Engineer: The target is DNA-3-methyladenine glycosylase II.

Target sequence: MRTVYRPTGPLDVHATLRLMSRGGDGPCYRKTPGGVWLTARTPQGGATLYVSAMRDGEVEATAWGPGAEWMIDGVPELLGRDDDWSGLDVSRSPLLTEVLRRNPGMRLSRNRLVFEMLVPSIMEQKVTAMEAWRAWRQLVRRHGEPAPGPAPEGMIVAPAADTWRMIPSWEWHEAGVGPQRSETVVRSSRLASAIERTVDEHPDDASRRLRSLPGIGVWTAAEVTLRAHGDPDAVSVGDYHLAASVGQALTGAPVDDDGMLELLSPWNGQRQRVLRLIGRSGIHKPRRGPKITIQDHRRH

Starting binder: MKLTYEEFLIDYQDKVNKIFRKFYDAWQANPTEEVIQQFVDDVFALIKEYFKIADKKMKEFLKEFKKEFLGYIKRFRAAN

Structure prediction before any mutation:
């Protein structure tokens, strides 16, 4: 099934869909020079989507599988149709001004898959991103299904909620996920329909409902709403690195969570747009050099 | 009182997860073969209790579960 999407201004497919990756290429996300492959567990079944930029600024999308129609219908929202940056004034920051000028087509994506975004976000709690991505990929490969259509080799549709619910505790443990995080996923999977119904709520209301669930806090809810709901104001408060990166980018020195929120306050209502620009600046991340640790017994 | 297959799966999963939590905590505190064997004994006792009340479909599930569980135990012992 195929569609052509005509954005109202510049659109950078790679920059817009980057949030859908979990540590780069993997079983559910694959970058190509001209586009992005995605898989999804849609309400209508498993699906594969390929999104590619065309010469005239249009975007072609092709979908396969039982969920293909659902994926195609969602392409405008996935590519940021409702994400209007025209009111974003970054003139107070020379850095953000330059990054925005170089990235005019970057948008926030809304994939409408609340439970599917919740699972890896729970798995990222209190561990390194690399540990979480490894665990998530292991379980997806073991319990998912082959991507429909001509997807690149090794692409997988992630498990449905009922499948996540039935994964035994020792498989979680073998993947490096302890009982606290695995029980949170299993418990949430029993409520997957209610979780999914938040998709059309205002992101603030959706966040509040998600945070009412045991084991889901401010950080996890923000990680979900920024992807599933396209929340322009999501801030992953409590993130190990985020506040220091924001402070470094905006003032030249790290700050704590309160300092980050103060620095972002001129952009209340659209703070995630600023955070995306900071992420594109590269200033908050070391360009080179390994993360040197005293943990000399790490095997990976 | 008799359980539907779906009620059985939920109830069984809850009890297995509780047994695993006990094993996980015990292993973190004292990683010994005795802890592994207690985990095995607890799961087998649970399987035995459900087998008494299981219909044919439940028994097929329990047999497959036991096979997968023993496979895990073999891998866990080999890694430790």
């Amino acid at each position: 099934m195929r569609t052509v999407y005509r954005p109202t201004g510049p659109l950078d497919v790679h920059a817009t869909l980057r949030l859908m990756s979990r540590g780069g290429d993997g079983p559910c996300y694959r970058k190509t020079p001209g586009g992005v492959w995605l898989t999804a567990r849609t309400p209508q079944g498993g699906a594969t989507l390929y999104v590619s930029a065309m010469r005239d600024g249009e975007v072609e999308a092709t979908a396969w599988g039982p969920g293909a129609e659902w994926m195609i219908d969602g392409v405008p929202e996935l590519l940021g149709r409702d994400d209007d940056w025209s009111g974003l004034d970054v003139s107070r920051s020379p850095l953000l001004t330059e990054v925005l000028r170089r990235n005019p087509g970057m948008r926030l994506s809304r994939n409408r898959l609340v439970f599917e975004m919740l699972v890896p976000s729970i798995m990222e709690q209190k561990v390194t991103a690399m540990e979480a991505w490894r665990a998530w990929r292991q379980l997806v490969r073991r319990h998912g299904e082959p991507a429909p259509g001509p997807a690149p080799e090794g692409m997988i549709v992630a498990p449905a909620a009922d499948t996540w619910r039935m994964i035994p505790s020792w498989e979680w443990h073998e993947a490096g996920v302890g009982p606290q995080r695995s029980e949170t996923v299993v418990r949430s999977s029993r409520l997957a329909s209610a979780i999914e119904r938040t998709v059309d709520e205002h992101p603030d209301d959706a966040s509040r409902r998600l945070r009412s669930l045991p084991g889901i806090g401010v950080w996890t809810a923000a990680e979900v709403t920024l992807r599933a709901h396209g929340d322009p104001d999501a801030v992953s408060v409590g993130d190990y690195h985020l506040a220091a990166s924001v402070g470094q980018a905006l003032t030249g020195a790290p700050v704590d969570d309160d300092g980050m929120l103060e620095l972002l306050s001129p952009w209340n209502g659209q703070r995630q747009r600023v955070l995306r620009l900071i992420g594109r600046s590269g200033i908050h991340k070391p360009r080179r050099g390994p993360k040197i640790t005293i943990q000399d017994h790490r095997r990976h | 009182m008799k359980l539907t297959y779906e009620e059985f799966l939920i109830d069984y999963q809850d009890k297995v997860n509780k047994i695993f939590r006990k094993f996980y905590d015990a292993w973190q505190a004292n990683p010994t073969e005795e802890v592994i064997q207690q985990f095995v004994d607890d799961v087998f006792a649970l399987i035995k209790e459900y087998f008494k009340i299981a219909d044919k479909k439940m028994k097929e599930f329990l047999k497959e579960f036991k096979k997968e569980f023993l496979g895990y135990i073999k891998r866990f012992r080999a890694a430790n």

Analyst: Every structure here is modeled, and every outcome is a prediction drawn from those models, not a measurement.

Engineer: How does the binder fare with D14E and Y72F?

Analyst: It underperforms the start in silico, so the start remains the parent, the design we build on. There, D14 on helix 1 forms a salt bridge with target R190, while Y72 on helix 3 rests against target W170 and E174 and hydrogen-bonds to H173. The variant cannot be placed reliably, so its contacts are unknown and neither mutation can be singled out.

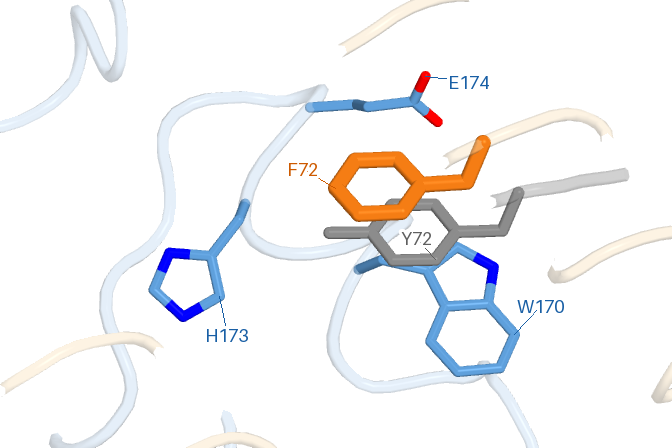
Y72F beside target W170, H173 and E174, with the old side chain gray, the new one orange and target residues blue. These views use one predicted model apiece and draw its polar contacts as dashes; only those that persist from model to model count as bonds in the text.

Engineer: What about L9M, Y24I and F76M?

Analyst: That design scores far below the parent and is dropped. In the parent, L9 meets target M166, Y24 lies against target H173 and P179, and F76 also touches H173. Removing both aromatic rings from that histidine may be costly, but the new binding mode is too uncertain to tell.

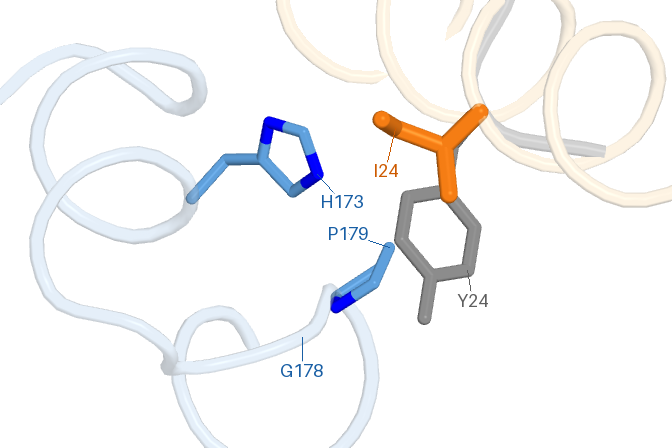
Y24I, overlaid on the parent's pose, near target H173, G178 and P179.

Engineer: And F39Y, on helix 2?

Analyst: It outperforms the parent in silico and replaces it. F39 sits against target W170, whereas the tyrosine, with its added hydroxyl, only grazes it. Binder V16 also loses W170, and binder Y72 loses its hydrogen bond to target H173. These contacts don't explain the gain.

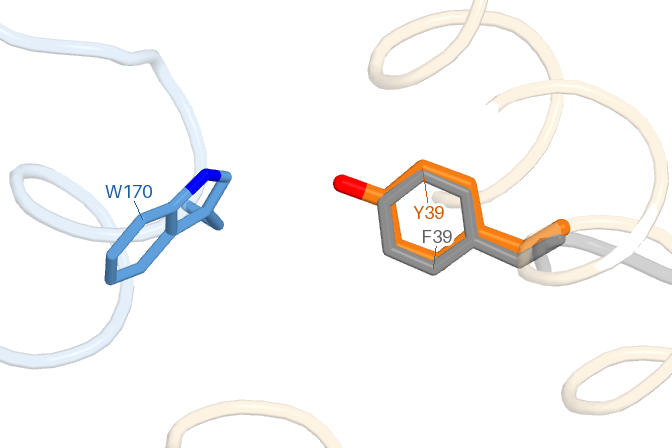
F39Y next to target W170.

Engineer: What happens with A29E, E68G and Y72F?

Analyst: The result falls far below the parent, so none is kept. A29 has no lasting target contact, E68 leans on target W170, and Y72 touches target W170 and E174. Glycine can loosen a helix, but with no dependable model of this complex, the cause stays open.

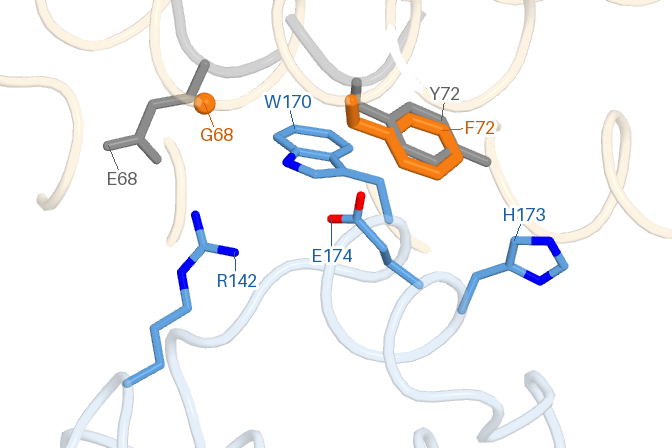
Y72F and E68G with target R142, W170, H173 and E174.

Engineer: Suppose E68G and Y72F come with F65R instead.

Analyst: This combination scores above the parent, and all three helix 3 mutations carry forward. Where F65 only brushes target P168 and W170, R65 lies against P168 and hydrogen-bonds to the backbone of target M166. G68 keeps little contact with W170, and F72 covers target W170, H173 and E174. Meanwhile, binder F20 loses W170 and binder Y24 loses H173. Arginine's long reach to the backbone plausibly helps, though this design also differs from the previous one in lacking A29E.

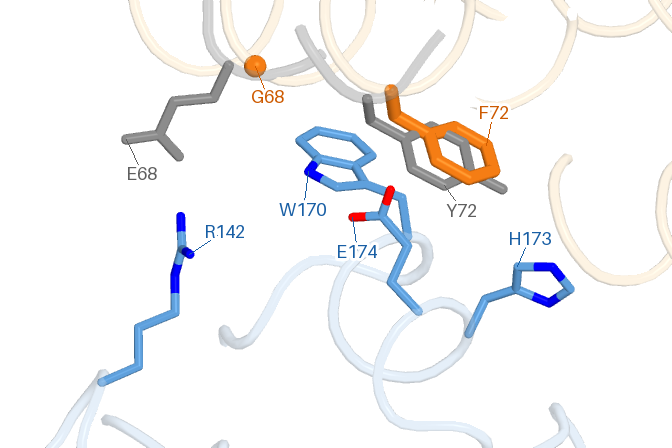
Y72F and E68G near target R142, W170, H173 and E174.

Engineer: How do Q13T and F20Q do, on helix 1?

Analyst: They underperform heavily in silico, and the parent stays. Q13 hydrogen-bonds to the target backbone at R165 and I167 and touches M166, while F20 spans target S169, H173 and P179. Threonine may be too short for the first role, and glutamine lacks a broad nonpolar face for the second. That is inference, since the variant's placement is unreliable.

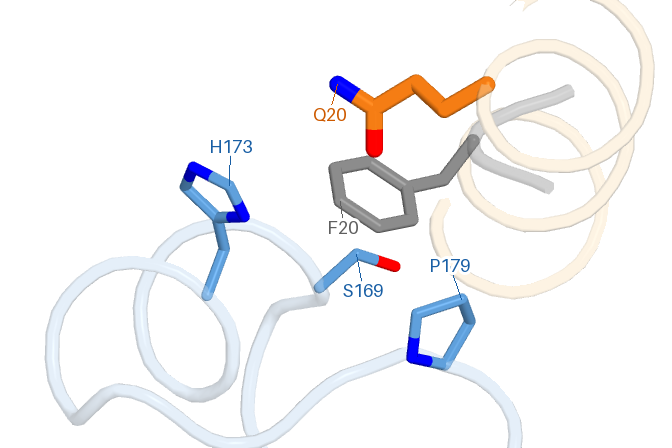
F20Q, overlaid on the parent's pose, with target S169, H173 and P179.

Engineer: What do V16A and F76L give?

Analyst: A design that scores above the parent and takes its place. V16 on helix 1 only skims target S169, as F76 on helix 3 does target H173, and neither smaller replacement keeps a consistent contact. Binder Y24 regains H173, while binder F20 loses target P179. Trimming these marginal residues may let their neighbors settle differently, but their effects can't be separated.

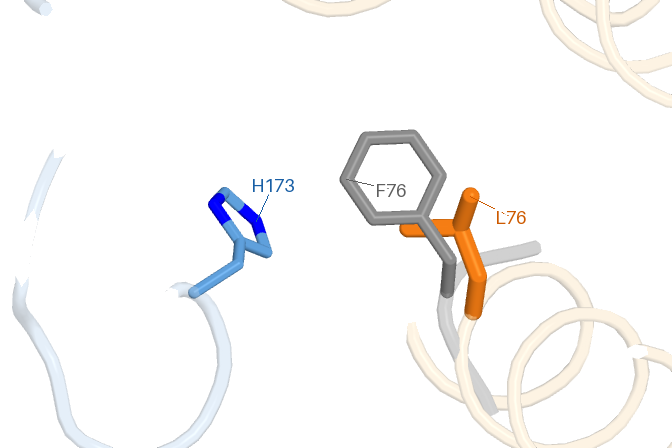
F76L with target H173.

Engineer: And F72H?

Analyst: Histidine scores below the parent, so F72 stays. The phenyl ring contacts target W170, H173 and E174. H72 keeps W170 and E174 and adds a hydrogen bond to the latter, but gives up H173. Elsewhere, binder N17 loses its hydrogen bond to target S169, although binder F20 recovers target P179. The larger, less polar ring seems to suit this patch better.

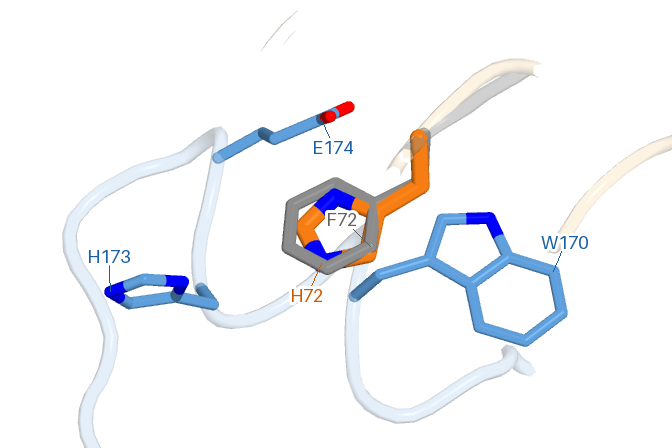
F72H beside target W170, H173 and E174.

Engineer: What does I19L do?

Analyst: It comes out about level with the parent and is not adopted. Neither side chain at this helix 1 position engages the target steadily, which fits a neutral swap between similar hydrophobic residues.

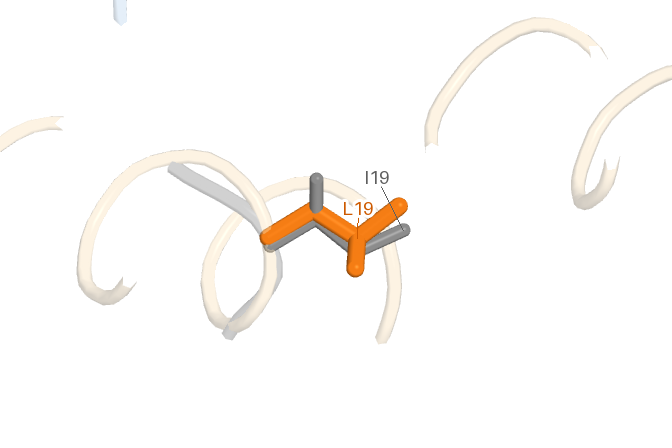
I19L, with no target residue close enough to be drawn.

Engineer: How about I10F?

Analyst: In silico it outperforms the parent, and it becomes the new one. I10, early in helix 1, hardly reaches target R190, whereas F10 settles against target D162, R165 and M166. The larger ring probably helps by covering the methionine and the nonpolar stretches of the two charged side chains.

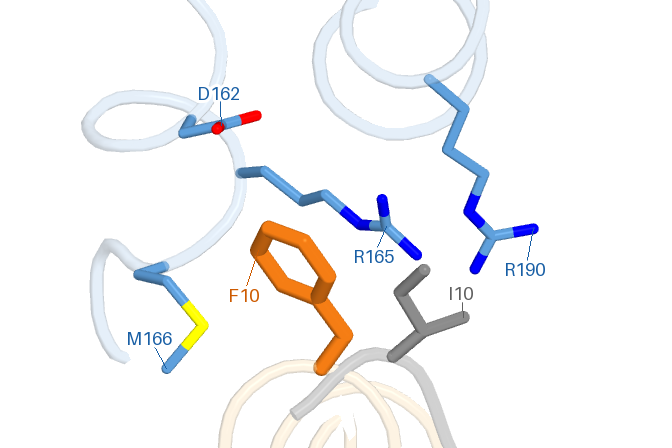
I10F among target D162, R165, M166 and R190.

Engineer: And R65K?

Analyst: It scores far below the parent, so arginine stays. Lysine keeps the positive charge and the hydrogen bond to the backbone of target M166, but loses arginine's contact with target P168 and W170. Binder F10 also loses target D162, while binder Q13 gains a hydrogen bond to the backbone of target I167. Charge and hydrogen bonding appear insufficient here, and arginine's flat guanidinium group may provide packing that lysine cannot.

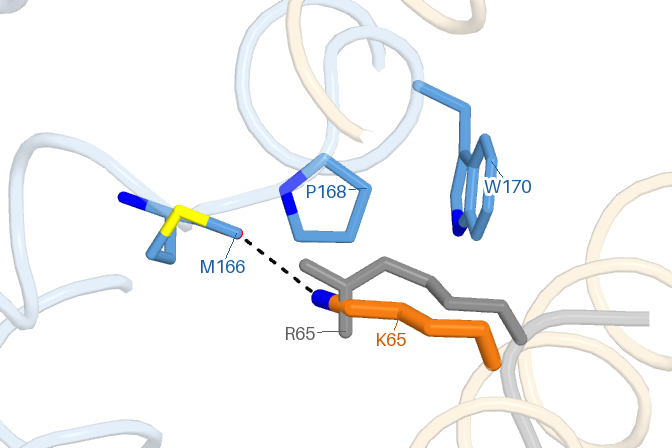
R65K with target M166, P168 and W170.

Engineer: What comes of L9H, F10N and N17S?

Analyst: Together they underperform in silico and are set aside. H9 retains leucine's contact with target M166, and also touches and hydrogen-bonds to target R165. N10 bonds to R165 too and reaches target R190, but the phenyl ring's coverage is gone. The shorter S17 loses asparagine's hydrogen bond to target S169, and binder Q13 loses M166. The new polar contacts apparently don't repay these losses, though no single mutation can be blamed.

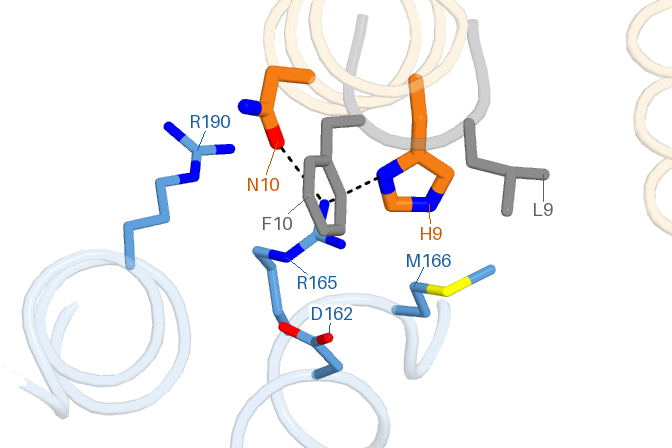
F10N and L9H near target D162, R165, M166 and R190.

Engineer: What about R65Y?

Analyst: Tyrosine scores below the parent, which stands. It touches target W170 but lacks arginine's contact with target P168 and its hydrogen bond to the M166 backbone. Binder F10 shifts from target D162 and M166 to R190, and binder Q13 gains hydrogen bonds to target R190 and the R165 backbone. Tyrosine and lysine each keep part of arginine's role, suggesting that this position benefits from both packing and backbone bonding.

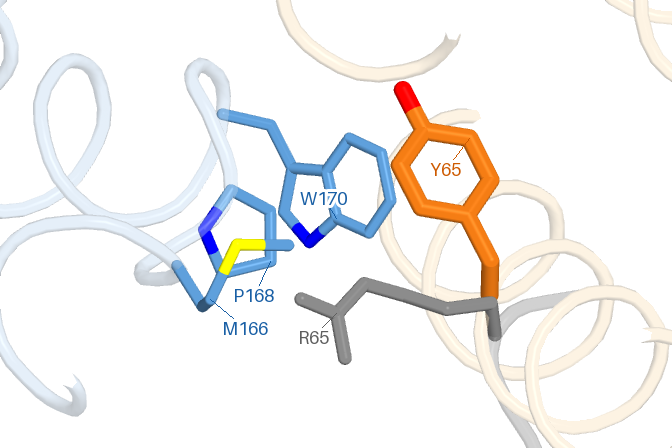
R65Y with target M166, P168 and W170.

Engineer: And F20Y?

Analyst: It roughly ties with the parent, so F20 is retained. Both rings lie against target S169 and H173. Tyrosine adds target P179 and a hydrogen bond to H173, but binder Y24 loses its own contact with that histidine, so the changes may cancel.

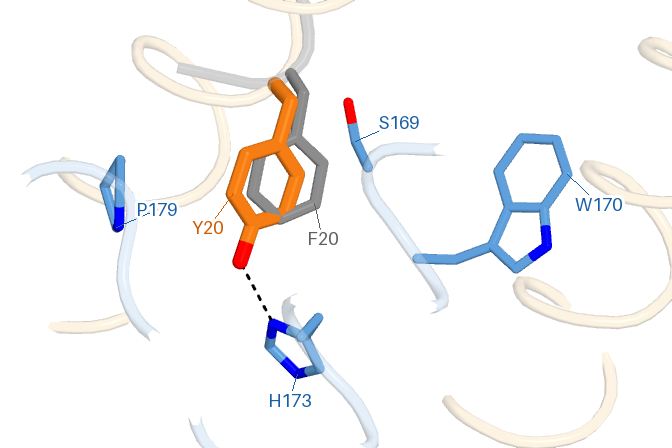
F20Y beside target S169, W170, H173 and P179.

Engineer: Which design ranks highest overall?

Analyst: The one carrying I10F, V16A, F39Y, F65R, E68G, Y72F and F76L. It scores far above the start, and its interface is predicted with confidence.

Its sequence: MKLTYEEFLFDYQDKANKIFRKFYDAWQANPTEEVIQQYVDDVFALIKEYFKIADKKMKEFLKERKKGFLGFIKRLRAAN

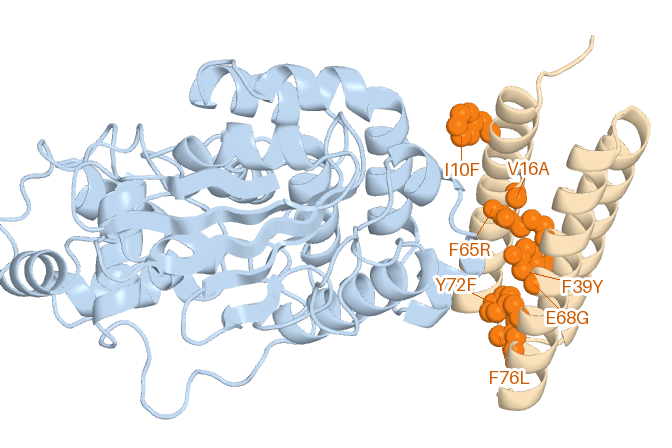
The whole final complex, with the target pale blue, the binder pale orange and side chains that differ from the start as orange spheres.

Engineer: So what does this target want from a binder?

Analyst: The predictions favor an interface carried by helices 1 and 3. Nonpolar binder residues L9, F10 and F61 gather around target M166, with an aromatic ring preferred to isoleucine at position 10. Binder F20 and Y24 cover target H173, and F69 and F72 cover target W170. Position 65 favors arginine, which both bonds to the target backbone and rests against P168 and W170.

Polar binder residues complete the modeled site: Q13 touches target M166, N17 hydrogen-bonds to target S169, and salt bridges join D14 to target R165 and R190, R21 to target E183, and R75 to target E174. Smaller side chains are tolerated at binder positions 16 and 76.

The predictions disfavor lysine or tyrosine at 65 and histidine at 72. They also suggest keeping the rings at 10, 20 and 24, though the evidence for the latter two comes from combined mutations. Designs that trade ring packing for extra hydrogen bonds tend to score below their parent.